The target is a DUF493 domain-containing protein from Xanthomonadales.

Target sequence: MSAETGTDGESAQGLVFPSNHVLIAMGPADDEFRAGLLAALEQAGARRTEAAIDHRYSRTGRYQSVHVEVYVESREELEALYAVIKAHPGVVYRL

Starting nanobody, numbered sequentially along the chain: QVQLQESGGGLVQPGGSLRLSCAASGTYILGKLLGWYRQAPGKERELVASILNEFMINYAESVEGRFTISRDNVKNTLYLQMNSLKPEDTAMYYCRDGMQDSWGQGTQVTVSS

Here is the predicted structure of the unmutated complex.
């Protein structure tokens, strides 16, 4: 987030809730992976903000990172959404 | 072009500690899947630890509880804190960006009495 700890609204040591948070997931560089991930998050109750979905491709084009901003009211809610990401087919959690 | 430079390796006694660093240039490391791998002589390269964010950290079973992966976004640097080192941790350690398909030169860690 910021260059130092304890910045307003967000920090490396703790998140402030409620807040907007950018979920990040990495997987195959196809549109179906991205669409399926977004659908899984929606089905799990993710409350997407109006921010545009951002995605970026790996150097060889084999993978993409998908960035989805959501509104969350608690750490437990955020953790549940990351559990959905971790379980989603094709998500690369390990190198 | 993203470049990753490993450092911090060395010779250490069993039970000792080392902190490896991986300095990144050409991009910010925030939001990237980063990891440490190691390769001992005659063995395949294996994942040691990876981090995407505080919610998505993974450790190899053999190092869990002893090693801690972290990053400093200000210094644009990935770290691996290695405690309670054992001879079986002896290896060349590599930093990797999951969006890159190449490896650096690595930093040697040798645990010997």

Nothing was measured in a lab, so every structure and outcome here is a computer prediction.

## L30S and I57R

The first variant paired L30S in CDR1 with I57R in CDR2 and performed on a par with the starting design, which remained the baseline. Binder position 30 made no lasting contact as leucine or serine. Position 57 went from grazing the target's Y93 to grazing its G9 and E10, so neither swap added a real foothold.

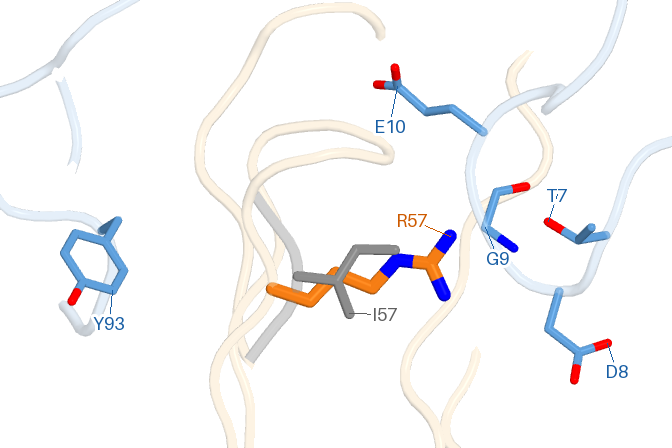
I57R with target G9, E10 and Y93, showing the old side chain in gray, the new one in orange and target residues in blue. Only one of the repeated predictions is pictured each time, with dashes for its possible hydrogen bonds; only those that persist from model to model count as bonds in the text.

## E54D

The CDR2 swap E54D underperformed in silico. Binder E54 had formed a salt bridge with R75 on a target helix, whereas the variant could not be placed with confidence. Aspartate keeps the charge but is one carbon shorter, which suggests that reach mattered.

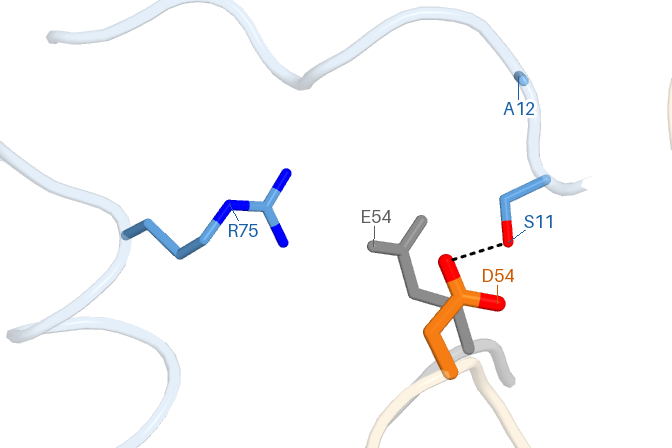
E54D with target R75.

## K32D

Reversing a charge in CDR1, K32D outperformed the baseline by a wide margin. The lysine had found no stable partner. The aspartate formed a salt bridge with target R56 and hydrogen bonds with target S65 and H67, all on strands. Elsewhere, binder N58 and Q100 picked up hydrogen bonds to target R94 and R59, respectively.

A carboxylate probably suited this patch of hydrogen-bond donors and positive charge much better than lysine did. K32D was carried forward.

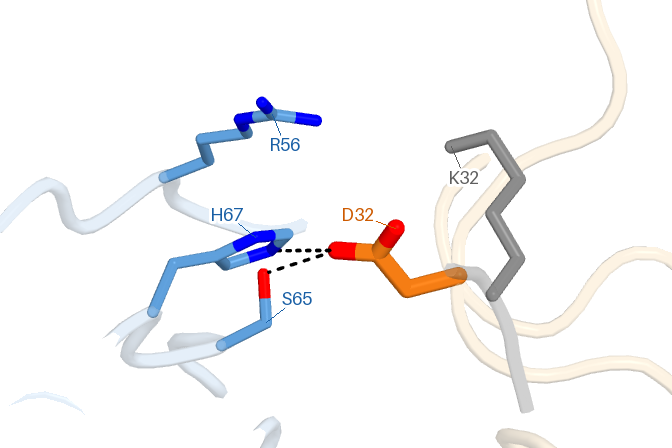
K32D with target R56, S65 and H67.

## N58Y

With N58Y in CDR2, the design outperformed the baseline in silico. Both side chains lay against target Y93 and R94, but tyrosine gave up the hydrogen bond to R94. Its broad ring may have compensated by covering these residues better. Binder L47 and S50 also gained contacts with L95, the target's last residue. N58Y joined the baseline.

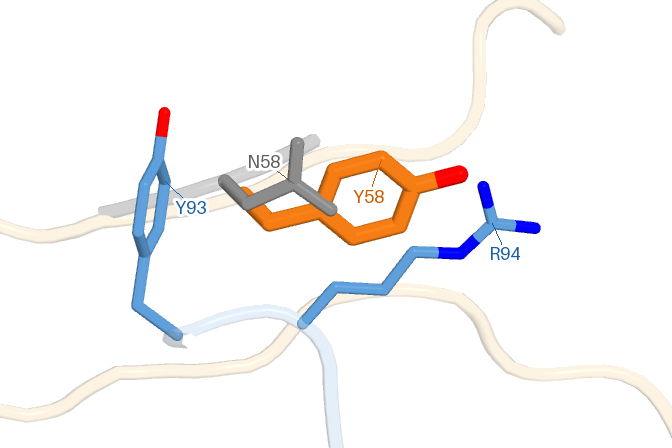
N58Y with target Y93 and R94.

## M56R

M56R, also in CDR2, underperformed badly. The methionine had nestled against target Y82, I85, K86 and Y93. Arginine kept only Y93 of these, made a salt bridge with target E10 and sat near the like charge of K86. The binder shifted, and its Y37 and L47 lost hold of target L95. A positive charge seemed a poor fit for a largely hydrophobic site bordered by lysine.

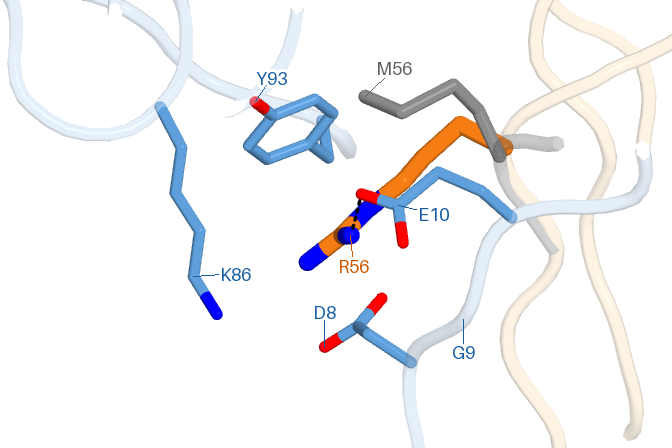
M56R with target E10, K86 and Y93, with the old binder laid onto the new pose.

## M56L

At the same position, M56L matched the baseline and was not kept. Leucine retained target Y82, K86 and Y93, although it missed I85 and binder F55 lost a backbone hydrogen bond to K86. Hydrophobic character apparently counted for more than exact shape.

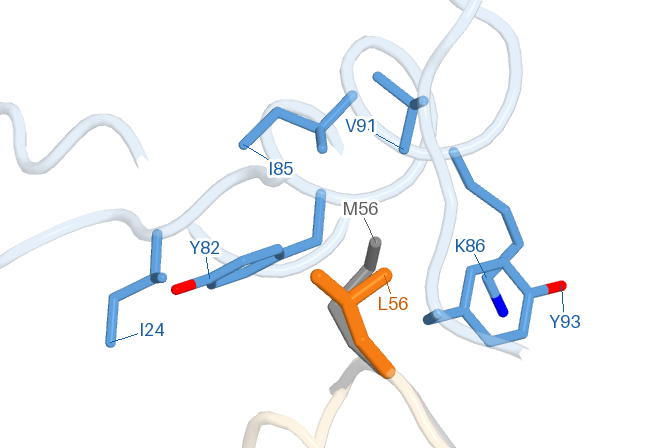
M56L with target Y82, I85, K86 and Y93.

## F55E

Next door, F55E heavily underperformed the baseline. Binder F55 had rested against target L15 and the helix residues R75, L78, E79 and Y82. With glutamate, the prediction gave no reliable arrangement. The swap probably sacrificed extensive nonpolar packing while bringing a negative charge close to target E79.

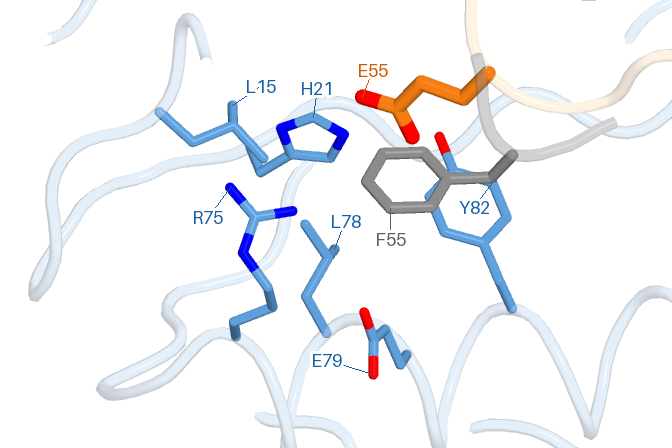
F55E with target L15, R75, L78, E79 and Y82.

## S50Y

The variant carrying S50Y in CDR2 underperformed by a long way. Serine had hydrogen-bonded to the backbone of target Y93 and L95. Tyrosine bonded to the backbone of R94 and L95 and touched all three residues, but binder L33 and Y58 lost target Y93, and binder Y37 lost its packing against L95. The large ring likely crowded out its neighbors.

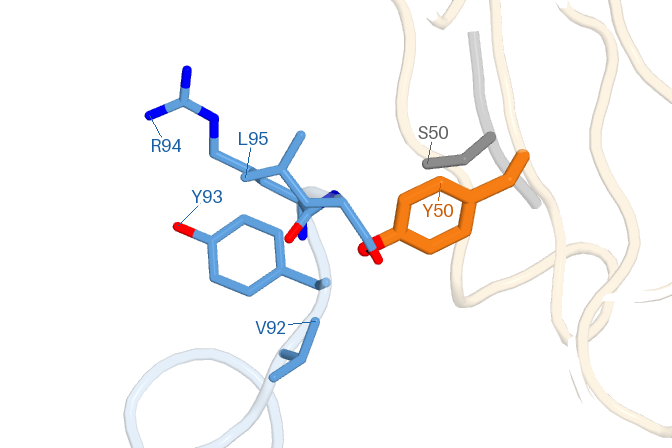
S50Y with target Y93, R94 and L95.

## M56L and Y58N

Combining M56L with the reversal Y58N produced a variant that underperformed in silico. Leucine again missed target I85. Asparagine recovered its hydrogen bond to target R94, but binder Y37 and S50 lost theirs to the backbone of target L95. Since M56L alone had been neutral, removing the tyrosine was the likelier cause.

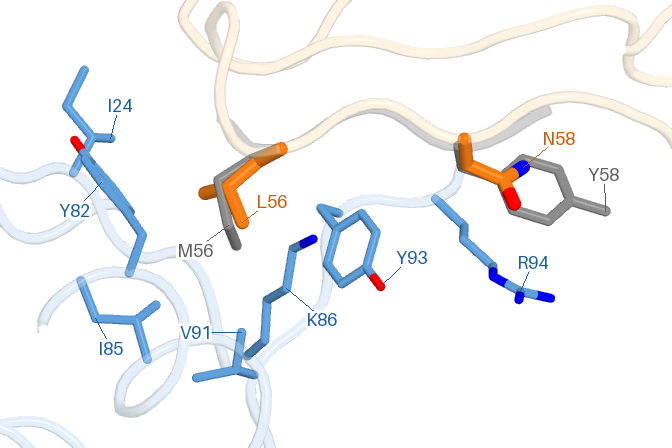
M56L and Y58N with target Y82, I85, K86, Y93 and R94.

## L33R

In CDR1, L33R underperformed the baseline. Arginine kept the leucine's contacts with target M26, Y93 and L95 and added hydrogen bonds to the backbone of V92 and Y93. Binder L47 and S50, however, each lost an interaction with target L95. The new bonds may not have repaid the cost of fitting a long, charged side chain among nonpolar ones.

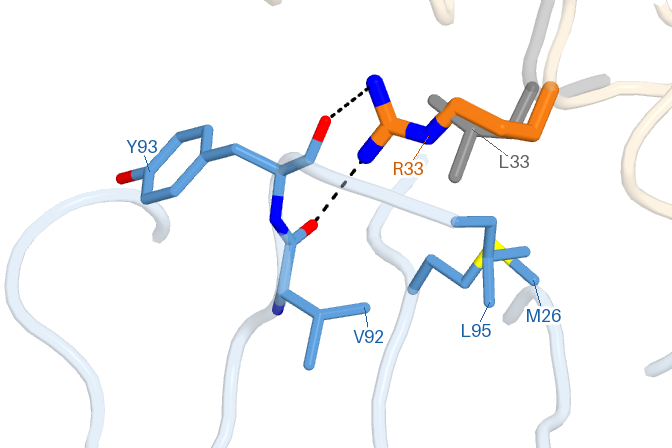
L33R with target M26, V92, Y93 and L95.

## G35F

G35F, further along CDR1, underperformed in silico. Glycine had only brushed target L95, and phenylalanine made fuller contact with it. In exchange, binder S50 and R96 lost their packing there, and S50 its hydrogen bond too. The ring seemed to compete for space that was already in use.

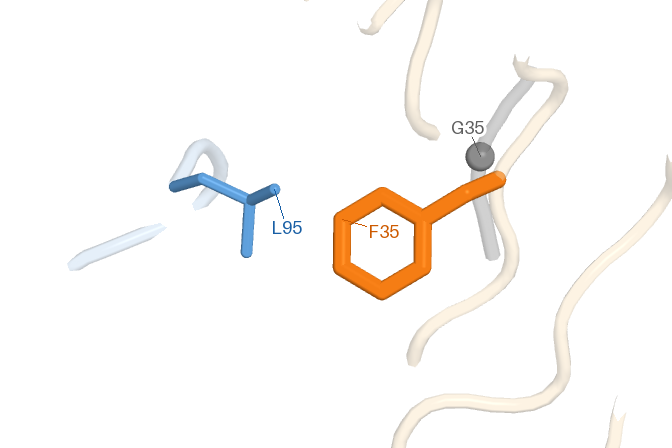
G35F with target L95.

## N53D and F55Y

Together, the CDR2 swaps N53D and F55Y underperformed severely. Binder N53 had hydrogen-bonded to target Y82, with F55 lying along the same helix, but the variant had no dependable predicted placement. A new charge at 53 or an extra hydroxyl at 55 could have disturbed this site, and the pair did not reveal which.

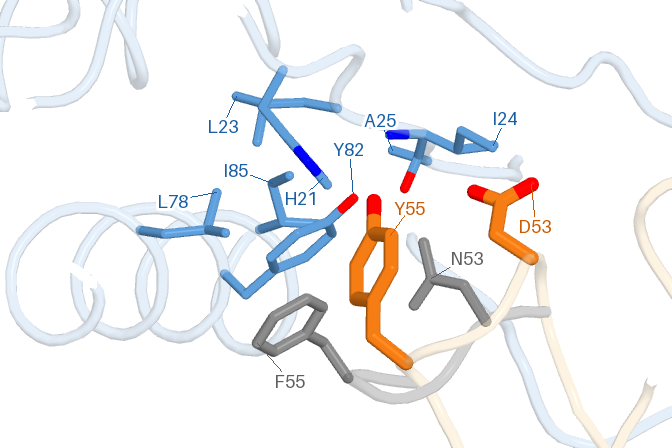
N53D and F55Y with target L78, Y82 and I85, with the variant laid onto the earlier pose.

## L52I and G98A

L52I in CDR2, paired with G98A in CDR3, outperformed the baseline. Isoleucine kept the leucine's contact with target I24 and traded M26 for Y93. Alanine, like the glycine before it, only skimmed target S58 and L95. Meanwhile, binder L47 and S50 lost their interactions with target L95.

The contacts did not clearly explain the gain, and neither swap was tried alone. Both entered the baseline.

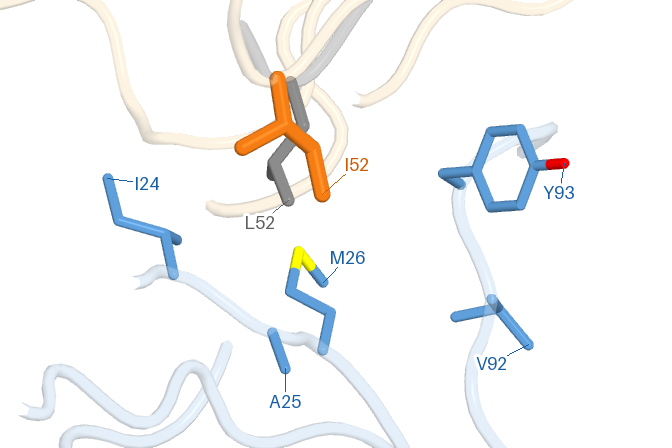
L52I with target I24, M26 and Y93.

## L33S

Shrinking a CDR1 side chain with L33S left performance essentially unchanged, and the baseline stood. Serine kept target M26 but let go of Y93 and L95, and binder Y37 lost its hydrogen bond to the L95 backbone. Set beside L33R, this suggested that position 33 tolerated reduced packing better than added length and charge.

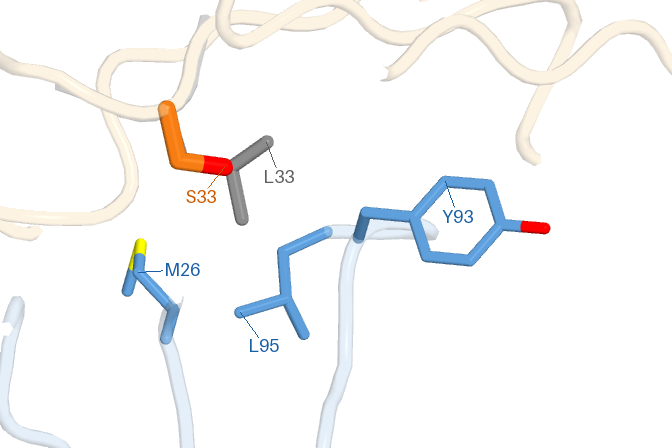
L33S with target M26, Y93 and L95.

## R96Y

The CDR3 swap R96Y drew level with the baseline and was not adopted. Tyrosine leaned on target L95, which arginine had only grazed, and binder L47 and S50 regained packing there. Binder Y37 lost its hydrogen bond to that residue's backbone, so the changes may have canceled out.

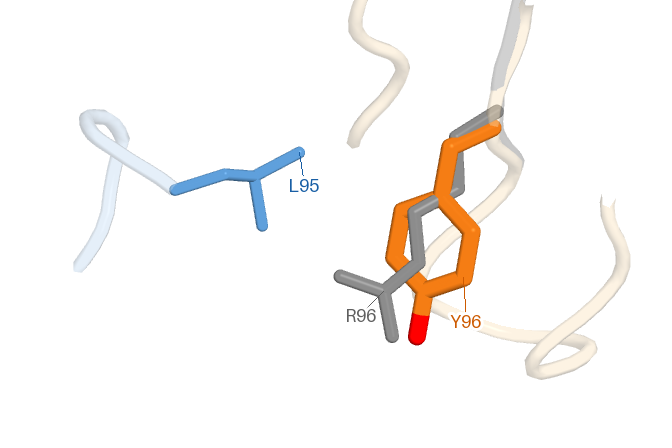
R96Y with target L95.

## N53Y

Back in CDR2, N53Y underperformed sharply in silico. The asparagine had made a hydrogen bond to target Y82, while the tyrosine variant yielded no trustworthy model of the complex. A bulky ring probably could not fit where the compact amide had.

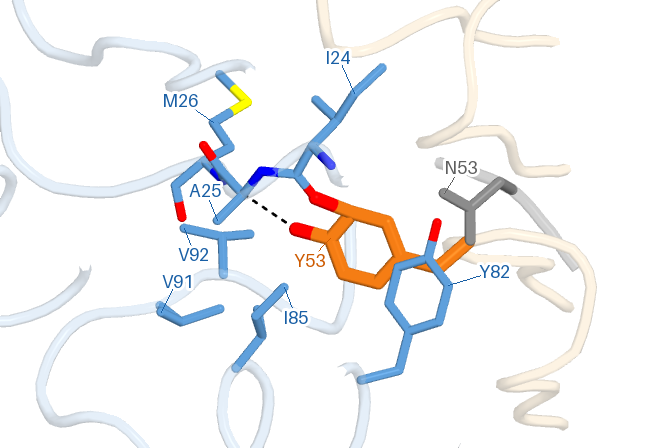
N53Y with target I24, Y82 and I85.

## N53R

N53R also underperformed by a large margin. The asparagine's bond to target Y82 again gave way to an uncertain placement. Arginine is a good hydrogen-bond donor, but it is long and charged. All the variants altered at position 53 were consistent with a preference for a small, neutral, polar side chain.

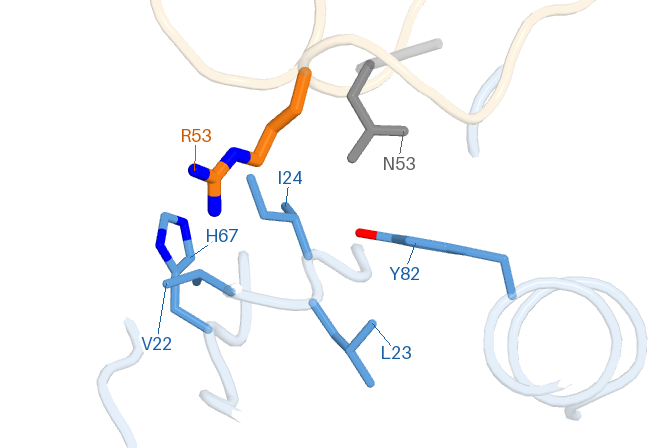
N53R with target I24, H67 and Y82, with the variant laid onto the earlier pose.

## What this target wants

The best design carried K32D, L52I, N58Y and G98A. It far outperformed the starting nanobody in silico, and its interface was predicted with confidence.

Best sequence: QVQLQESGGGLVQPGGSLRLSCAASGTYILGDLLGWYRQAPGKERELVASIINEFMIYYAESVEGRFTISRDNVKNTLYLQMNSLKPEDTAMYYCRDAMQDSWGQGTQVTVSS

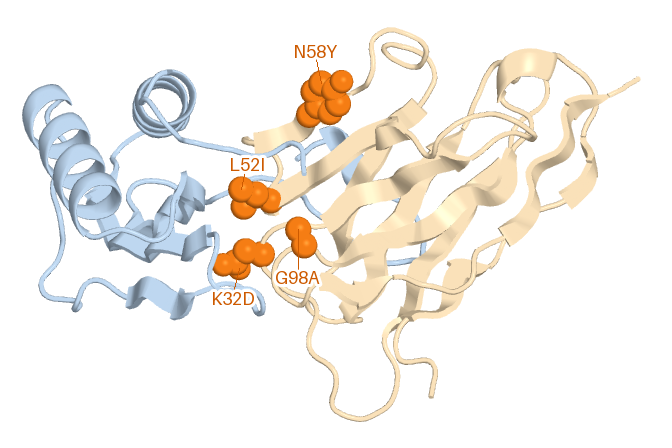
The final complex, with the target in pale blue, the binder in pale orange and side chains that differ from the start as orange spheres.

The predictions favored a precise CDR2 fit against the target's helical face: a compact amide at binder position 53 for target Y82, the reach of glutamate at 54 for R75, phenylalanine at 55 for L78 and Y82, and methionine or leucine at 56. Bulk or charge at 53, a shorter acid at 54, an acid at 55 and arginine at 56 were disfavored.

On the target's strands, they favored aspartate at binder position 32, the largest single gain. It still hydrogen-bonded to target S65 and H67 in the best design, although its salt bridge with R56 was no longer seen.

Around the target's tail, Y93 to L95, they favored tyrosine at binder position 58 and small residues at 35 and 50, with isoleucine at 52 and alanine at 98 supported only as a pair. Aromatic rings at 35 or 50 and arginine at 33 were the swaps to avoid here, as each made new contacts while its neighbors lost theirs.